Side chains at the interface of a minibinder and an HTH psq-type domain protein

The target is an HTH psq-type domain-containing protein from Pseudoalteromonas, possibly a single domain of it: MTLNKLDTAVHAVMNDMLTPSQAAKAYHVPQRSLYEALRRSKEKQQTRWQKLMHEKARLEQSLARINKELHEQFV

The starting design is a 77-residue minibinder: SPVEAVSPDQIKDFIYIAGVLLPEEEAIRYIRSFKRRHGLSYDDLLRLLERARGLEGWDLARDAHERVREILREYLQ

In silico complex, binder last:
């Protein structure tokens, strides 16, 4: 098994192209290896999402401060 | 029986998709769609969860199994 086969199978599942069992067969990877890779990919996706949400909240606070300052200049 | 017509691969996919890959709201919709497509009752879904416990090598699916059972209890009963 190569990284290309496993990564391709993971991509197919994560993009709703194939079920996990279908992807394991199509790309000739063991089901156990695919399930483990999918779980890790999901955990990475969730962690990345949490970091983006934190950054978004921080930027929204900065924007709110700027808008308040602008509002007081023009009112 | 409709439970026996569901293949081992379909059971594994069902548990993993609903219990690991999908957030709760999407998992609920997926389970309802799966139930409808296969003509399964609520009790049939519980039997599928029992069959999943007997399938090869899936210590990796234990938390997914419990999550699906919780969704069934809370949203599909």

The site is mostly helical. The binder's first helix lies against target Thr19, Pro20 and Ser21 and also reaches Gln31, Tyr35, Leu38 and Arg39. Its fourth helix faces the target stretch from Arg32 to Arg39. All structures and all effects on binding here are computed rather than measured. Each design adds one mutation to the best design so far and is compared with it.

Does the binder gain or lose affinity with Lys12 to Tyr? It is predicted to lose affinity. Lys12, on the first helix, hydrogen bonds to target Gln31, while the tyrosine design has no reliably modelled pose. A rigid ring may suit this spot less than a flexible, charged chain does. Lysine stays.

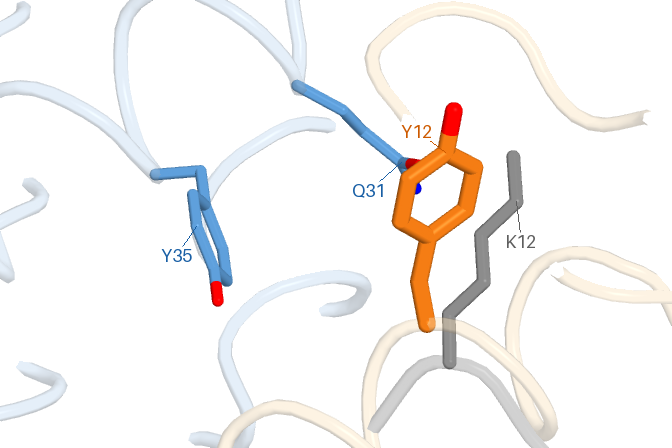
Lys12 to Tyr near target Gln31 and Tyr35, with the old side chain in gray, the new one in orange and target residues in blue. Here and below, any dashes link polar atoms that lie close in one sampled model; a bond that most other predictions lack is treated as absent in the text.

Is Ala61 to Val a neutral change as far as binding goes? Yes, it is predicted to be about neutral. Neither side chain holds a steady target contact from this fourth-helix position. Elsewhere, binder Tyr16 gains a hydrogen bond to the backbone of target Arg39, and binder Leu60 settles against target Tyr35, but the mutation is not kept.

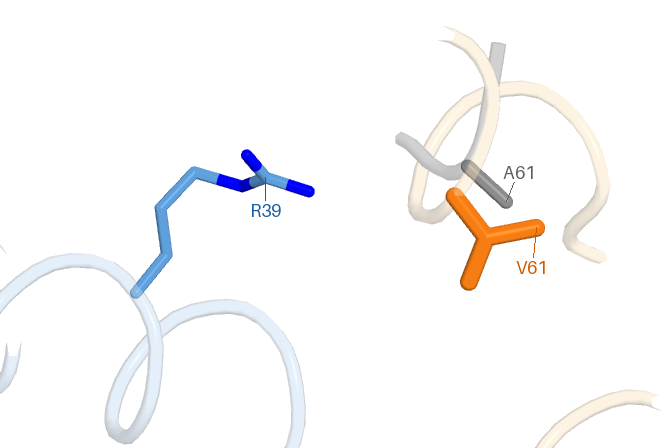
Ala61 to Val, shown with target Arg39.

Is Leu60 to Gln bad news for binding? Yes, predicted binding suffers badly. Leu60, on the fourth helix, rests against target Arg32 and Glu36, and its backbone hydrogen bonds to target Arg39. With glutamine, the binder cannot be placed with confidence. Even charged residues have greasy carbon stems, which leucine probably covers better than a polar amide can. Leucine stays.

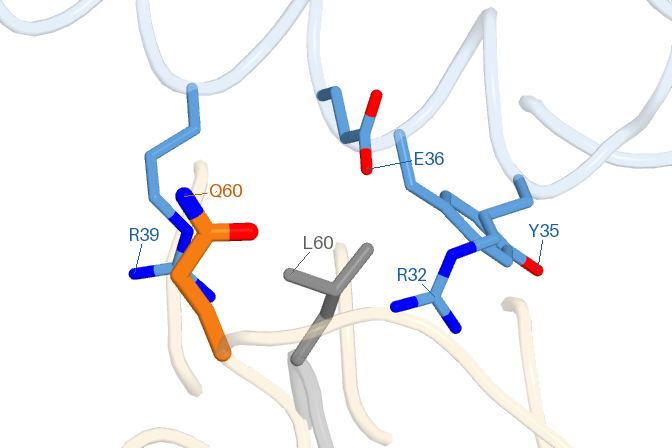
Leu60 to Gln, laid onto the earlier design's pose, with target Arg32, Tyr35, Glu36 and Arg39.

True or false: Asp13 to Ser would favor binding? False; it is predicted to disfavor binding strongly. From the first helix, Asp13 nestles against target Thr19, Pro20 and Ser21, hydrogen bonding to both hydroxyls and to the Ser21 backbone. The serine design yields no trustworthy pose and is dropped. A short, neutral side chain presumably cannot replace a carboxylate that accepts several bonds at once.

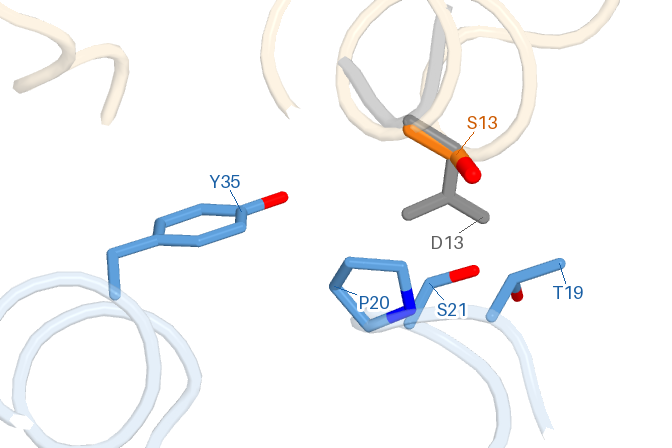
Asp13 to Ser, overlaid on the earlier design's pose, with target Thr19, Pro20, Ser21 and Tyr35.

How does Asp63 to Val alter the way the binder recognises the target? Predicted recognition worsens. Asp63, on the fourth helix, forms a salt bridge with target Arg39. The valine design's pose is uncertain, but valine has no charge to offer the arginine, which may explain the loss. Aspartate remains.

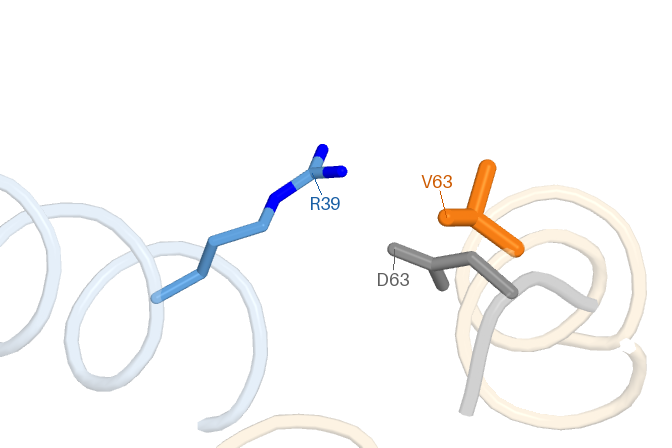
Asp63 to Val, shown with target Arg39.

Does Trp58 to Phe make the binder less effective? No, it is predicted to bind more effectively. Trp58, on the fourth helix, leans on target Tyr35, whereas the smaller phenylalanine has no lasting contact with the target. The contacts do not explain this gain. Phe58 is carried forward in the new best design so far.

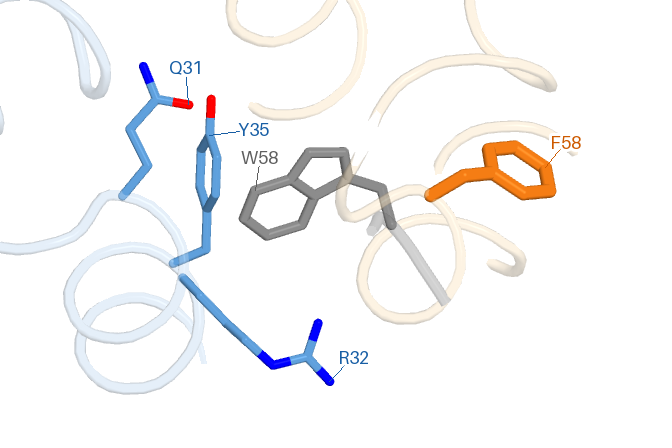
Trp58 to Phe, shown with target Gln31, Arg32 and Tyr35.

Does Tyr16 to Phe raise or lower affinity? It raises computed affinity. Tyr16, on the first helix, lies against target Tyr35 and Leu38 and hydrogen bonds to the Tyr35 backbone. Phenylalanine gives up that bond, keeps the packing and extends it to target Arg39. A hydroxyl is costly to pull out of water, so a plain ring may fit this surface better. Phe16 joins Phe58.

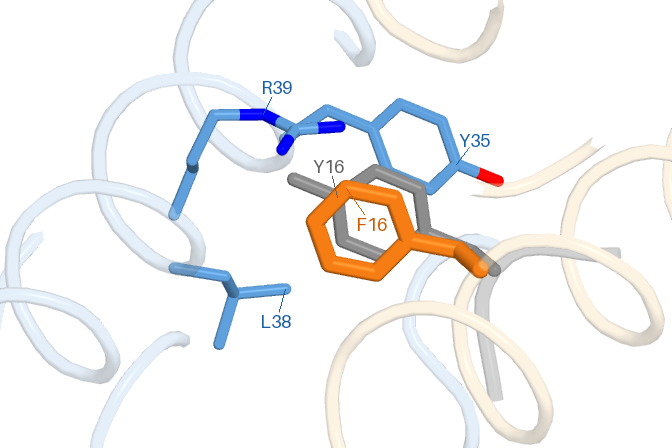
Tyr16 to Phe, shown with target Tyr35, Leu38 and Arg39.

Is Asp59 to Gln neutral for binding? Yes, predicted binding is about the same. On the fourth helix, Asp59 makes a salt bridge with target Arg32, while glutamine finds no steady partner. Binder Val20 gains contact with target Arg39, and binder Leu60 loses contact with target Glu36. The bridge may be worth little, as is common where water competes for the charges. Asp59 is retained.

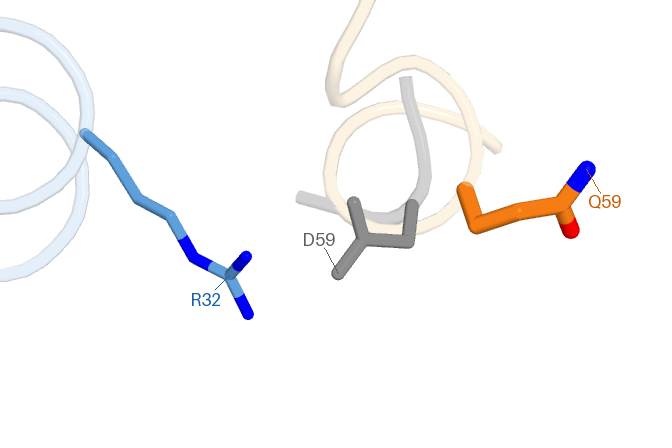
Asp59 to Gln, shown with target Arg32.

Does Asp13 to Phe spell trouble for binding? Yes, predicted binding falls sharply. In the best design so far, Asp13 hydrogen bonds to target Tyr35 as well as Thr19 and Ser21. No dependable pose emerges with phenylalanine, whose ring cannot make those bonds and is probably too bulky for this polar niche. The mutation is discarded.

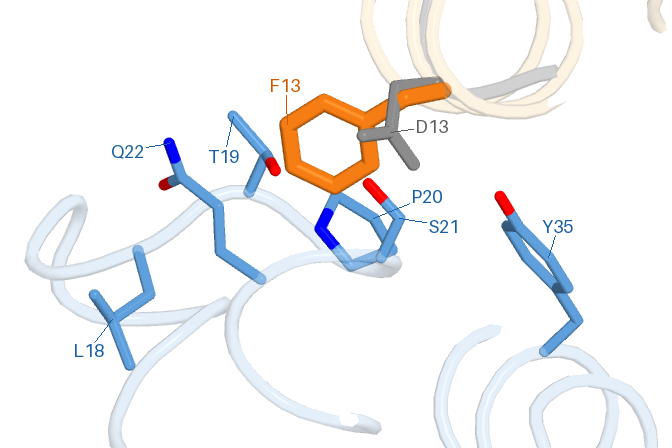
Asp13 to Phe, laid onto the earlier design's pose, with target Leu18, Thr19, Pro20, Ser21, Gln22 and Tyr35.

True or false: with Phe16 and Phe58 in the binder, Lys12 to Tyr would favor binding? False; it is again expected to disfavor it. Here Lys12 only grazes target Gln31 and Tyr35, and tyrosine grazes just Tyr35. Binder Asp13 loses its hydrogen bond to target Tyr35, and binder Leu60 parts from target Glu36. The ring may unsettle the interface while adding little of its own, so lysine stays.

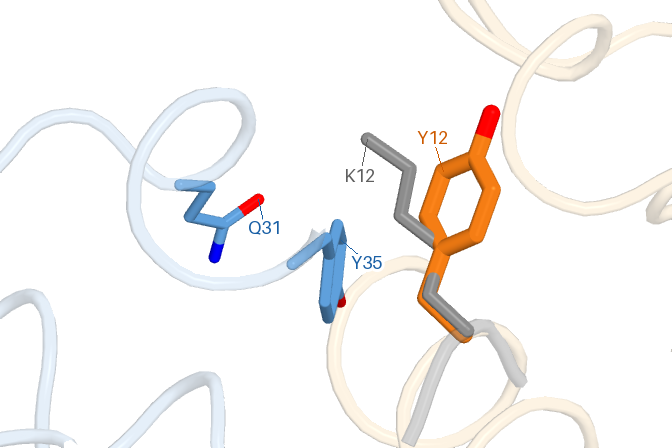
Lys12 to Tyr, shown with target Gln31 and Tyr35.

What does Asp13 to Glu do to recognition of the target? Predicted recognition becomes far worse. Glutamate keeps the charge and adds just one carbon, yet the design has no convincing pose. This suggests that the bonds to target Thr19, Ser21 and Tyr35 depend on reach as well as charge. Aspartate is kept.

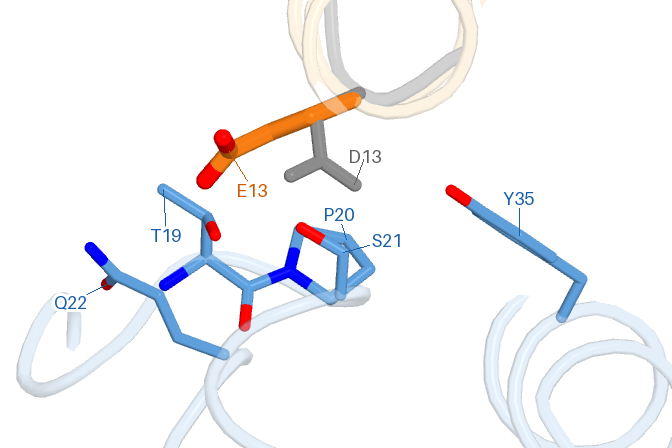
Asp13 to Glu, overlaid on the earlier design's pose, with target Thr19, Pro20, Ser21, Gln22 and Tyr35.

Does Ala61 to Val make the binder less effective now that it carries Phe16 and Phe58? No, it is predicted to bind more effectively. Both alanine and valine merely brush target Arg39, but contacts shift elsewhere. Binder Lys12 gains a hydrogen bond to target Gln31, the backbone of binder Asp13 gains one to target Tyr35, and binder Val20 meets target Arg39, while binder Leu60 leaves target Glu36.

Valine may act indirectly, by adjusting how the helices sit. Since it is about neutral in the starting design, any such benefit seems to depend on the surrounding residues. Val61 is carried forward.

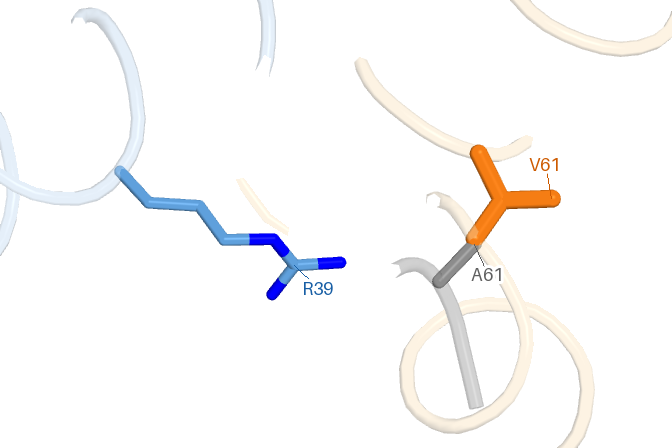
Ala61 to Val, shown with target Arg39.

With Val61 in place, does the binder gain or lose affinity from Asp13 to Glu? It loses a great deal of predicted affinity. Glutamate still hydrogen bonds to target Thr19 and Ser21 and touches Pro20, but lacks aspartate's bonds to target Tyr35 and its snug fit against Thr19 and Ser21. Binder Asp9 and Lys12 also lose their bonds to target Gln31, and Asp9 comes away from target Ser21. The longer side chain plausibly nudges the first helix out of position. Asp13 stays.

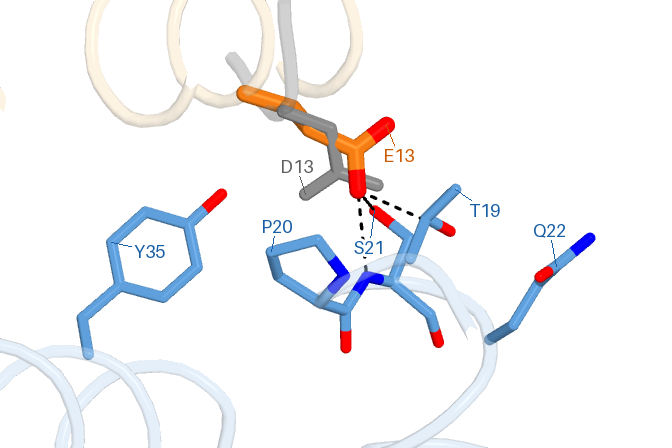
Asp13 to Glu, shown with target Thr19, Pro20, Ser21, Gln22 and Tyr35.

Is Asp59 to Asn a neutral change? Yes, computed binding is roughly unchanged. The salt bridge to target Arg32 gives way to a glancing touch. As with glutamine, the charge appears dispensable, but the best design so far keeps its aspartate.

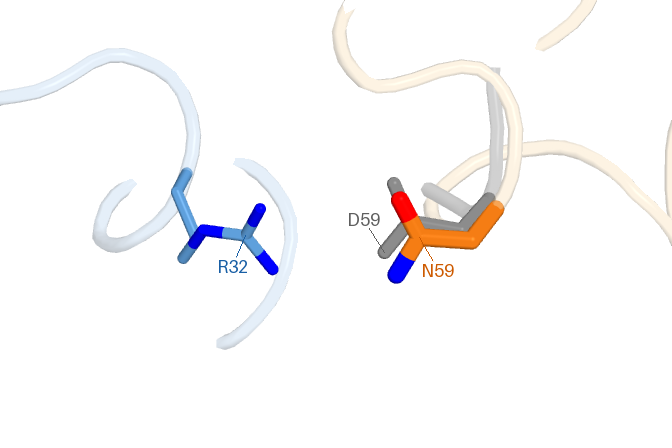
Asp59 to Asn, shown with target Arg32.

Is Ile17 to Phe bad news for binding? Yes, modelled binding suffers. Ile17, on the first helix, sits against target Thr19 and Pro20. Phenylalanine keeps Pro20 but trades Thr19 for target Val13. The compact, branched side chain may match this surface better than a flat ring, and it is retained.

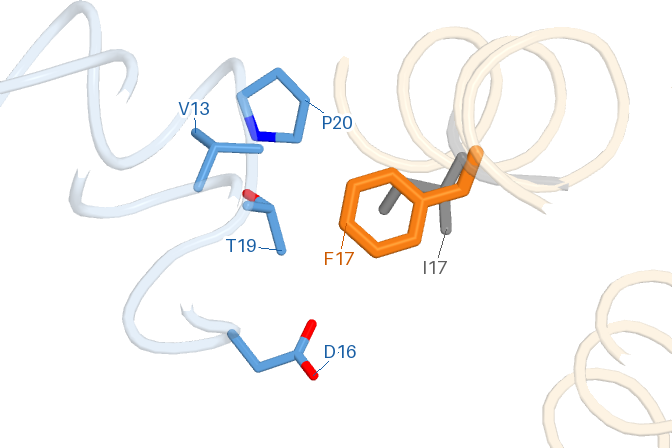
Ile17 to Phe, shown with target Val13, Asp16, Thr19 and Pro20.

True or false: Leu60 to Met would favor binding? False; predicted binding is essentially unaffected. Like leucine in this design, methionine lies against target Arg32 and Tyr35 and keeps the backbone hydrogen bond to target Arg39. It also reaches target Gln31, to no evident advantage. Together with the glutamine result, this suggests that hydrophobic character is what counts here. Leucine stays.

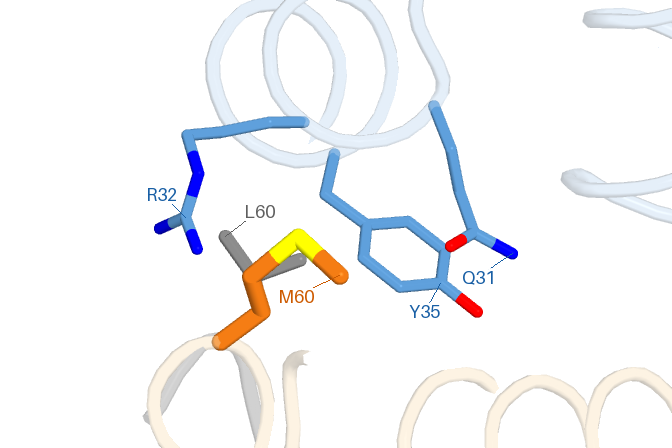
Leu60 to Met, shown with target Gln31, Arg32 and Tyr35.

The best design overall combines Tyr16 to Phe, Trp58 to Phe and Ala61 to Val, and is predicted to bind far better than the start, with a confidently modelled interface.

Its sequence is: SPVEAVSPDQIKDFIFIAGVLLPEEEAIRYIRSFKRRHGLSYDDLLRLLERARGLEGFDLVRDAHERVREILREYLQ

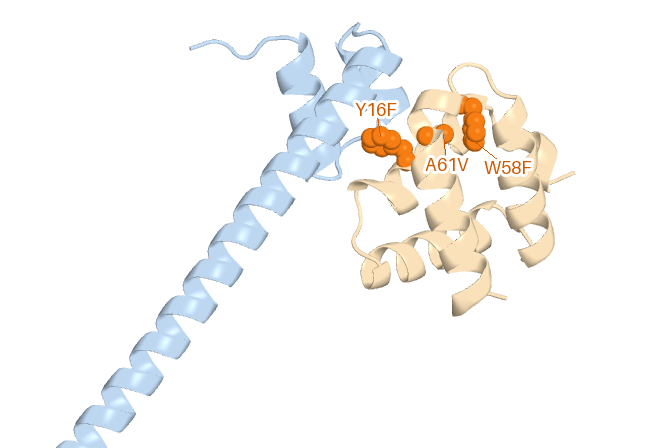
The whole final complex, with the target in pale blue, the binder in pale orange and the side chains that differ from the start as orange spheres.

So what does this target want? On the binder's first helix, the predictions favor aspartate at position 13 above all, bonded to target Thr19, Ser21 and Tyr35. They also favor phenylalanine at 16 against target Tyr35, Leu38 and Arg39, isoleucine at 17 against target Thr19 and Pro20, and lysine at 12 near target Gln31.

On the fourth helix, they favor hydrophobic leucine or methionine at 60 and an aspartate at 63 to pair with target Arg39. Position 59 tolerates a neutral amide. Phenylalanine at 58 and, alongside Phe16 and Phe58, valine at 61 are preferred despite little direct contact.

The predictions argue most strongly against serine, phenylalanine or even glutamate at binder position 13, and against polar glutamine at 60. They also disfavor tyrosine at 12, phenylalanine at 17 and valine at 63.